# Shaping a minibinder against a phage head closure protein

The target is a phage head closure protein from Paracoccus.

Target sequence: MAQRDQKSAGQLTKRAEFLKPFMEKDADGRVIQRYDLQFRSWAHVLPLRGGEQIMQARMAAKAPAIVTIRATPEAREITSEWRLRIGGIEYDLKEHPRESQDRAFLEMLVEA

Starting binder: SEAKEKVEKIFDKIFEKIGEVAEKLYKKFPEREEEIDKLHKYVMDQITKIKIFLEELIEELEQ

Co-folded model of the target and the binder:
Amino acid sequence: MAQRDQKSAGQLTKRAEFLKPFMEKDADGRVIQRYDLQFRSWAHVLPLRGGEQIMQARMAAKAPAIVTIRATPEAREITSEWRLRIGGIEYDLKEHPRESQDRAFLEMLVEA
Amino acid sequence: SEAKEKVEKIFDKIFEKIGEVAEKLYKKFPEREEEIDKLHKYVMDQITKIKIFLEELIEELEQ
């Protein structure tokens, strides 16, 4: 479950852009997927990185994190097919967002 | 305690308003995003320090 600090709105200090997938056709008529910005939200980013910093120095590594935002009506539209962008880094959602116990926040596992 | 719960609600509203002001600044000055990011984080951090201090004081007084 979310930690007490993740329930505090004061920790939502990162500007996150949420991107929804849409299907379109390219010039050749092939179906391709495009991600469109739907909304921005203030987020807290909790990197998941035990000893992984050492491994990242020796090889390319994934950057998993728990992202927390307010549970607004537009945020409730997010599904695991969406992506988000923070500070120029795009992340895949690895799961459907979960509501916090007080239902005020949504938490999602993401990976760059 | 009931007093700490009221503090939590008040500060949540303050944080929300700060975010709303920041969004208006992004819209008005889109080329200054990095500066607005830093200002927003600074204000959020300072307000959070005040909230924590107040919560600690309330807890001590209710002791």
């Amino acid at each position: 479950m979310a930690q007490r600090d993740q329930k505090s709105a004061g920790q939502l200090t990162k500007r996150a852009e949420f991107l929804k997938p849409f299907m379109e056709k390219d010039a050749d008529g092939r179906v391709i997927q495009r991600y469109d910005l739907q909304f921005r939200s203030w987020a807290h980013v909790l990197p998941l990185r035990g000893g992984e910093q050492i491994m990242q120095a020796r090889m390319a590594a994934k950057a998993p994190a728990i992202v927390t935002i307010r549970a607004t009506p537009e945020a409730r539209e997010i599904t695991s097919e969406w992506r988000l962008r923070i500070g120029g880094i795009e992340y895949d959602l690895k799961e459907h967002p979960r509501e916090s116990q007080d239902r005020a926040f949504l938490e999602m596992l993401v990976e760059a | 305690s009931e007093a700490k719960e009221k503090v939590e609600k008040i500060f949540d509203k303050i944080f929300e308003k700060i975010g709303e002001v920041a969004e208006k600044l992004y819209k008005k000055f889109p080329e200054r995003e990095e500066e607005i990011d830093k200002l927003h984080k600074y204000v959020m951090d300072q307000i959070t320090k005040i909230k924590i201090f107040l919560e600690e004081l309330i807890e001590e007084l209710e002791q």

Every structure and binding outcome here is a computed prediction, not a measurement.

## The helices facing target A9, G10, R15 and W42

Step 1. The starting binder is the first template, the design to beat. What does E23V do to it, given that E23 on helix 1 forms a salt bridge with target R15?

Result: The change is predicted to diminish binding, and the model cannot place the variant reliably. Valine has no charge to pair with arginine, which is the likely cost.

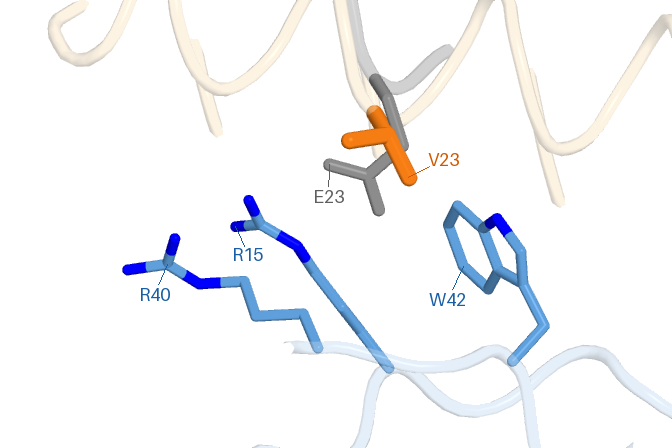
E23V overlaid on the template's pose near target R15, R40 and W42, with the old side chain gray, the new one orange and target residues blue. These views use one predicted model apiece and draw its polar contacts as dashes; only those that persist from model to model count as bonds in the text.

Step 2. Binder F15 rests against target A9 and G10, while H40 on helix 2 touches target T13 and W42. How does F15I+H40Y fare?

Result: Predicted binding diminishes, and no dependable structure of the complex emerges. Losing one ring or enlarging the other could spoil the fit, but the two effects cannot be separated here.

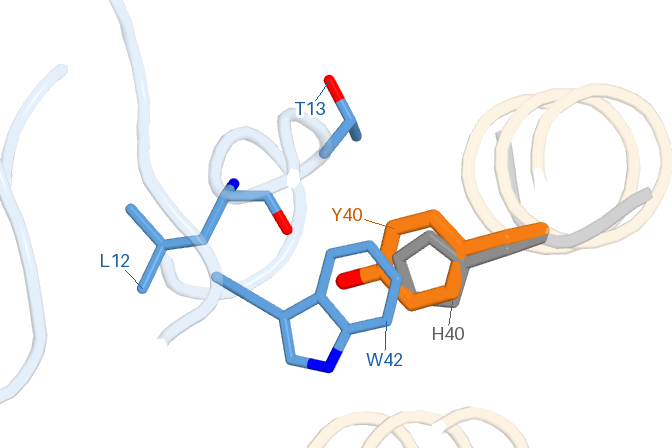
H40Y overlaid on the template's pose, with target L12, T13 and W42.

## Helix 1, from target D102 to R15

Step 3. Binder E8 has no lasting contact with the target. What follows from E8Y?

Result: Tyrosine is predicted to boost binding, and this variant becomes the template. Y8 makes a hydrogen bond to D102 in a target loop. Its hydroxyl can donate to a carboxylate that glutamate would tend to repel, which probably explains the gain.

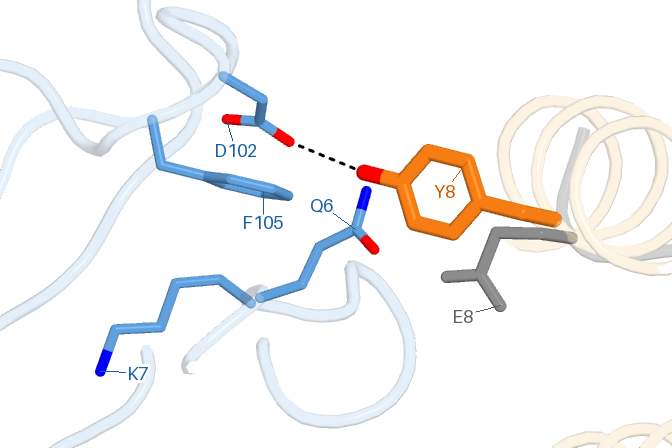
E8Y beside target Q6, K7, D102 and F105.

Step 4. What if F15S+E23S puts serines in place of both the ring on target A9 and G10 and the acid paired with target R15?

Result: The pair is predicted to diminish binding sharply, leaving the binder's placement uncertain. Serine is probably too small to cover the target helix and cannot form a salt bridge, though each change's share is unknown.

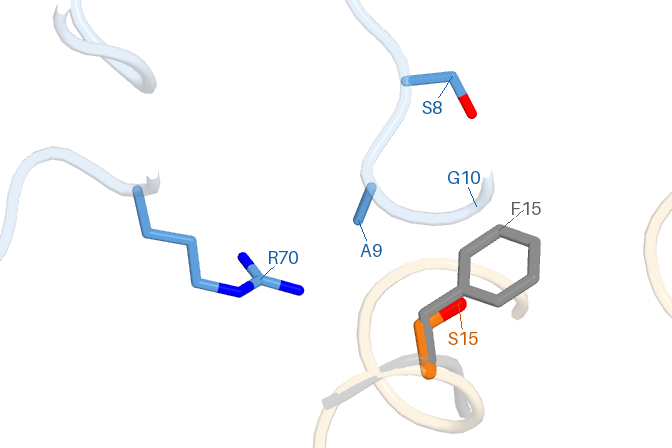
F15S overlaid on the template's pose, with target S8, A9, G10 and R70.

Step 5. How does F15M alone compare, with another hydrophobic residue replacing the ring against target A9 and G10?

Result: Modelled binding diminishes greatly, with no trustworthy bound arrangement. Alanine and glycine offer a shallow surface, which a flat ring plausibly covers better than a flexible chain.

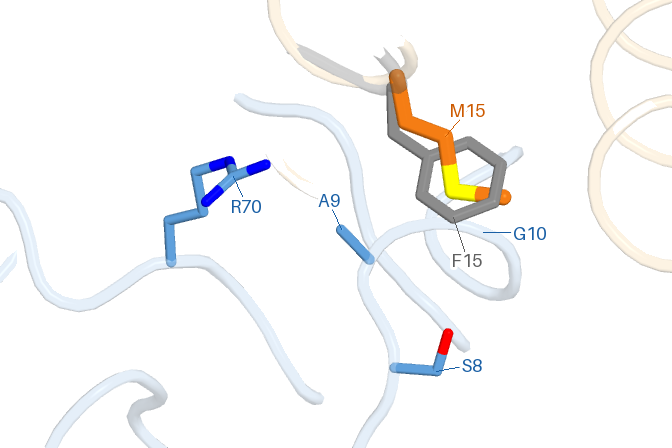
F15M overlaid on the template's pose, with target S8, A9, G10 and R70.

Step 6. F15Y+E23D adds a hydroxyl to the ring on target A9 and G10 and shortens the acid facing target R15. What is the effect?

Result: Together they are predicted to boost binding, and both enter the template. Y15 keeps the same packing, while D23 retains the salt bridge and adds a hydrogen bond to target W42. Binder E33 loses its own bridge to target R15. Preserving ring and charge while gaining a bond may outweigh that loss, but neither change can be credited alone.

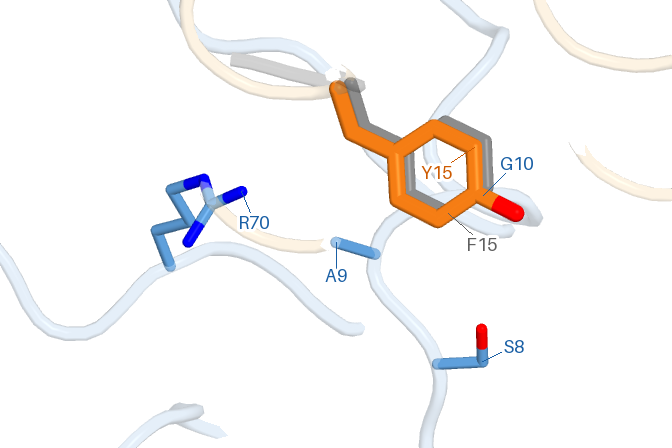
F15Y beside target S8, A9, G10 and R70.

## Around target T13, R15 and W42

Step 7. Binder H40 lies against T13 and W42 on the target's strands. What happens with H40V?

Result: Valine is predicted to diminish binding severely, and the complex can no longer be modelled with confidence. A short, branched side chain may fail to reach the tryptophan.

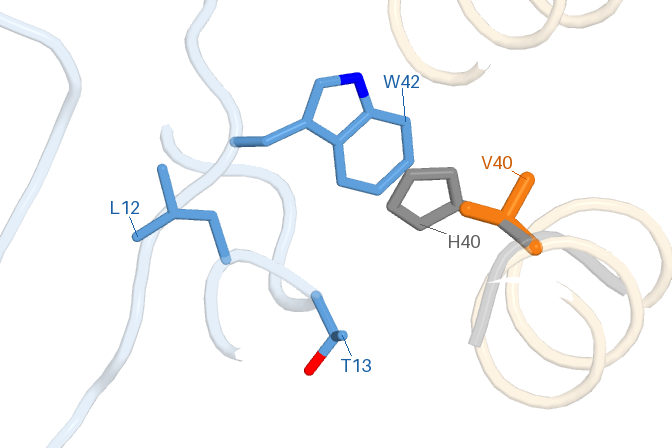
H40V overlaid on the template's pose, with target L12, T13 and W42.

Step 8. And H40M, which offers a longer chain than valine where histidine meets target T13 and W42?

Result: Again computed binding diminishes greatly, without a reliable placement. Reach alone seems insufficient, so histidine's shape or polarity may matter.

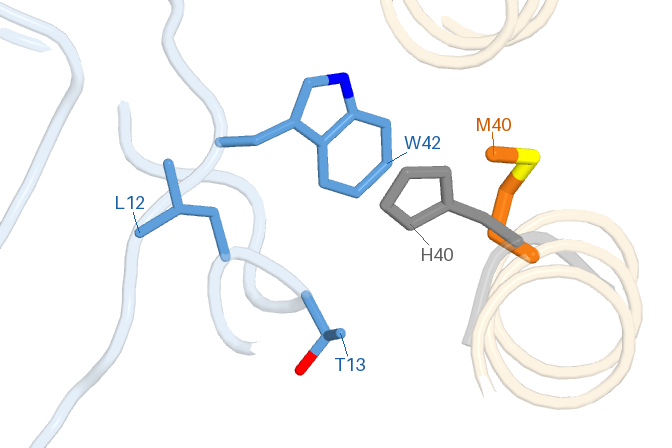
H40M overlaid on the template's pose, with target L12, T13 and W42.

Step 9. On helix 1, Y26 leans on target R15 and W42. What comes of trading its ring for a branched chain with Y26I?

Result: The change is predicted to boost binding and is carried forward. I26 touches the same two residues. Elsewhere, binder Y8 gains contact with target Q6 and binder E33 regains its bridge to target R15, while binder D23 loses its hydrogen bond to target W42. The smaller side chain may let the binder settle more favorably.

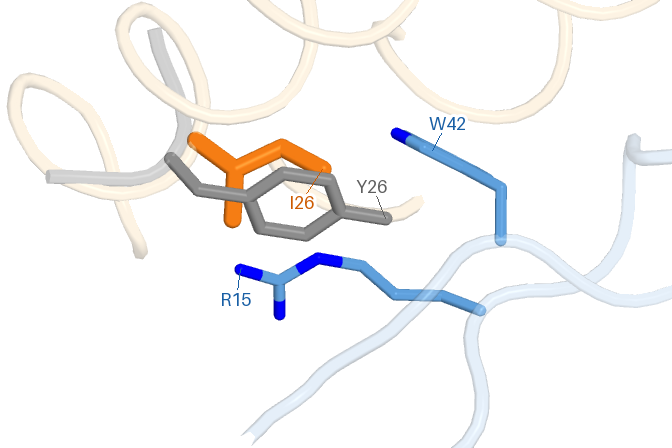
Y26I beside target R15 and W42.

Step 10. Binder D23 holds a salt bridge to target R15. How does the neutral amide of D23Q compare?

Result: Predicted binding diminishes, so D23 stays. Q23 hydrogen-bonds to target R15 and lies against target W42, but these contacts apparently do not make up for the charge pairing.

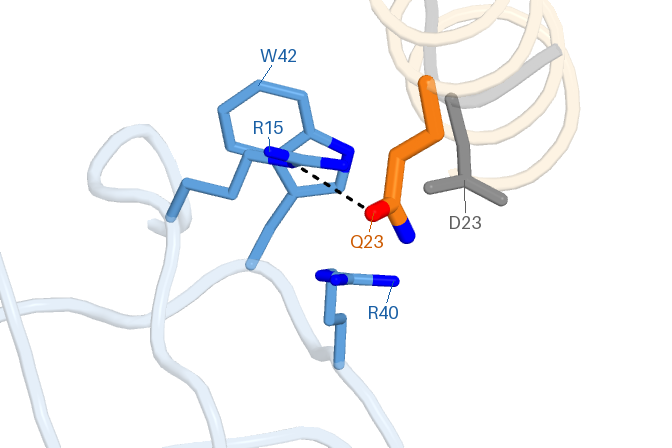
D23Q beside target R15, R40 and W42.

Step 11. With I26 now in the template, what does H40M do at the histidine's site on target T13 and W42?

Result: As before, it is predicted to diminish binding steeply, and no convincing complex forms in the model. The preference for histidine seems to hold with either residue at binder position 26.

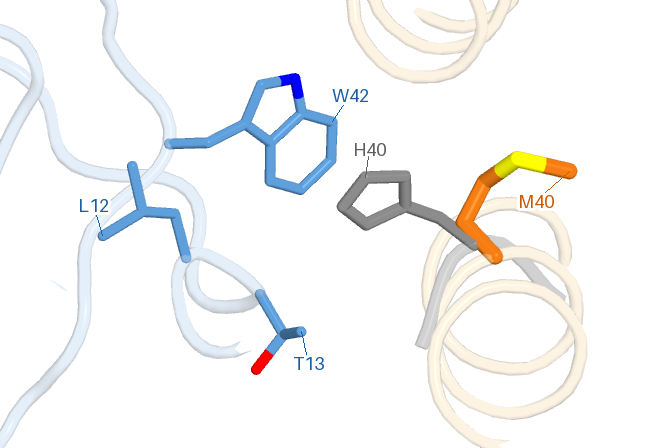
H40M overlaid on the updated template's pose, with target L12, T13 and W42.

Step 12. What about H40F, which swaps one aromatic ring for another against target T13 and W42?

Result: Modelled binding diminishes by a wide margin, and the binder's position is unresolved. A ring alone is apparently not enough. Histidine's compactness or its nitrogens may count, but its packing contacts do not reveal which.

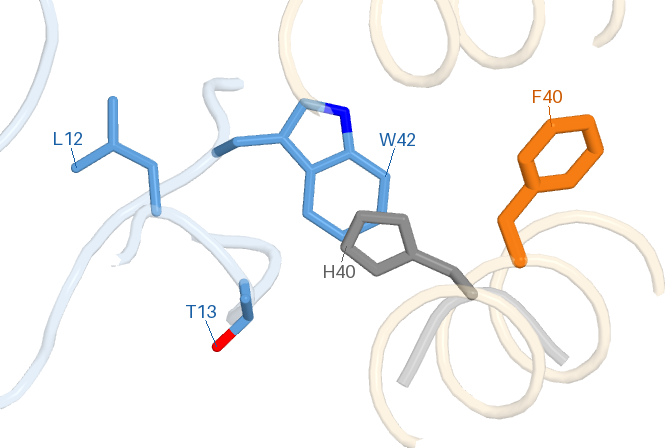
H40F with target L12, T13 and W42.

## The target loops at Q6 and D102

Step 13. Binder Y8 touches target Q6 and hydrogen-bonds to target D102. How does Y8T, with its hydroxyl on a shorter side chain, perform?

Result: Threonine is predicted to diminish binding, and the template keeps Y8. T8 makes no persistent contact, and binder D12 loses its salt bridge to target R70. The hydroxyl probably needs tyrosine's length to reach its partner.

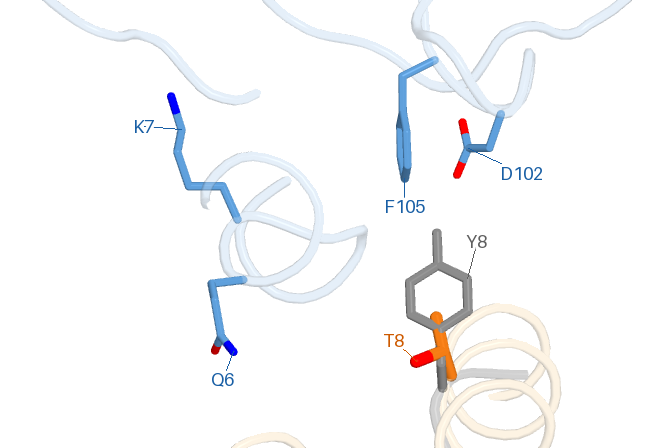
Y8T beside target Q6, K7, D102 and F105.

## Helix 2 beside target W42

Step 14. Binder D37 only grazes target R15 and W42. What does D37V bring?

Result: It is predicted to boost binding and joins the template. V37 nestles against target W42, and binder D23 recovers its hydrogen bond to that tryptophan. A nonpolar side chain likely suits the indole better than a carboxylate, which prefers to stay hydrated.

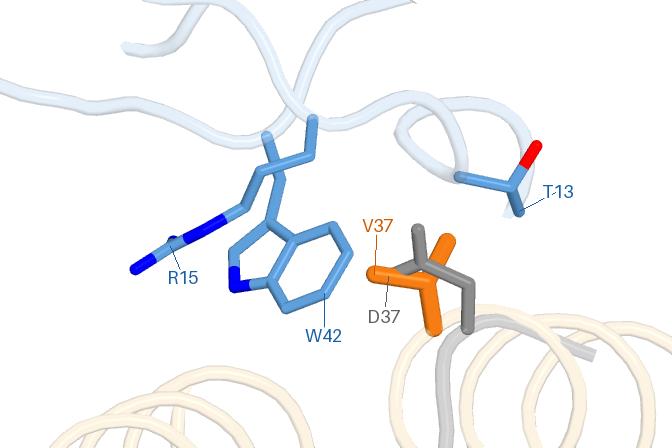
D37V beside target T13, R15 and W42.

## Helix 1 along target R70, A9 and G10

Step 15. Binder E5 has no stable partner on the target, and binder E16 lies against target R70. Where does E5D+E16L lead?

Result: Predicted binding is essentially unchanged, and the template stands. D5 remains unengaged and L16 still touches target R70, while binder Y8 loses a hydrogen bond to the backbone of target K7. The contact at binder position 16 may depend little on charge, though the paired changes could mask each other.

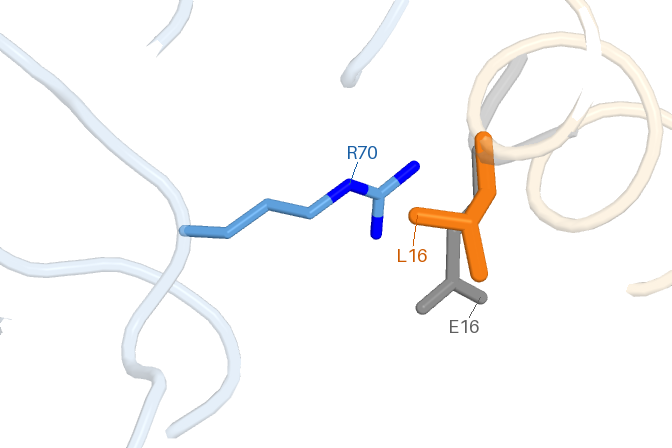
E16L beside target R70.

Step 16. Binder Y15 covers target A9 and G10. What happens when Y15E puts an acid there?

Result: Glutamate is predicted to diminish binding drastically and is not kept. E15 still touches both residues and adds a hydrogen bond to the backbone of target G10, but binder Y8 loses its bonds to the target's K7 backbone and D102. The new bond probably cannot repay those losses, the missing ring and a partly buried charge.

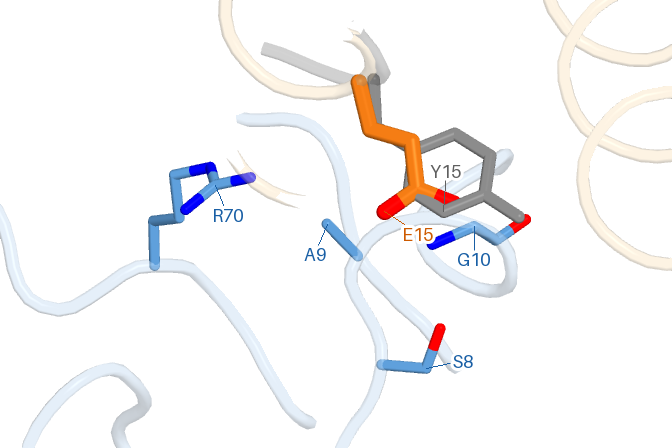
Y15E beside target S8, A9, G10 and R70.

## The whole interface

The best design is the template from step 14, carrying E8Y+F15Y+E23D+Y26I+D37V. Together these changes are predicted to boost binding greatly over the start, and the interface is modelled with confidence.

Final binder: SEAKEKVYKIFDKIYEKIGEVADKLIKKFPEREEEIVKLHKYVMDQITKIKIFLEELIEELEQ

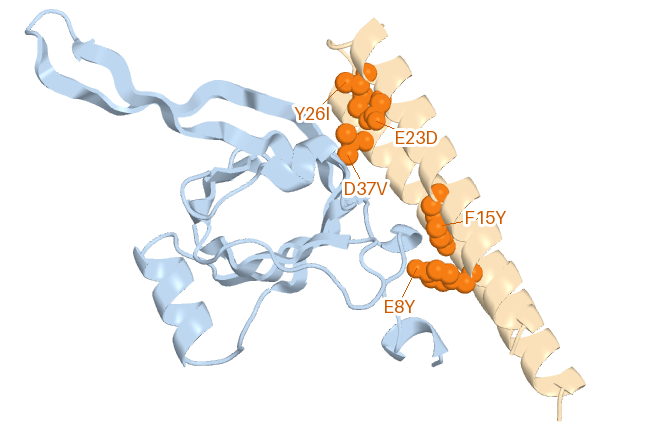
The final complex, with the target pale blue, the binder pale orange and side chains that differ from the start as orange spheres.

On binder helix 1, the predictions favor tyrosine at position 8 to reach target Q6, K7 and D102, an aromatic ring at 15 over target A9 and G10, and an acid at 23 for target R15. Around target W42, they favor compact hydrophobic residues at binder positions 26 and 37, and histidine at 40.

Other modelled contacts were never varied: binder D12 pairs with target R70, binder G19 and A22 meet target W42, and binder K41 and M44 rest on target T13.

The predictions argue against removing the binder's ring at 15, neutralizing 23, shortening 8, or replacing H40, even with another aromatic residue.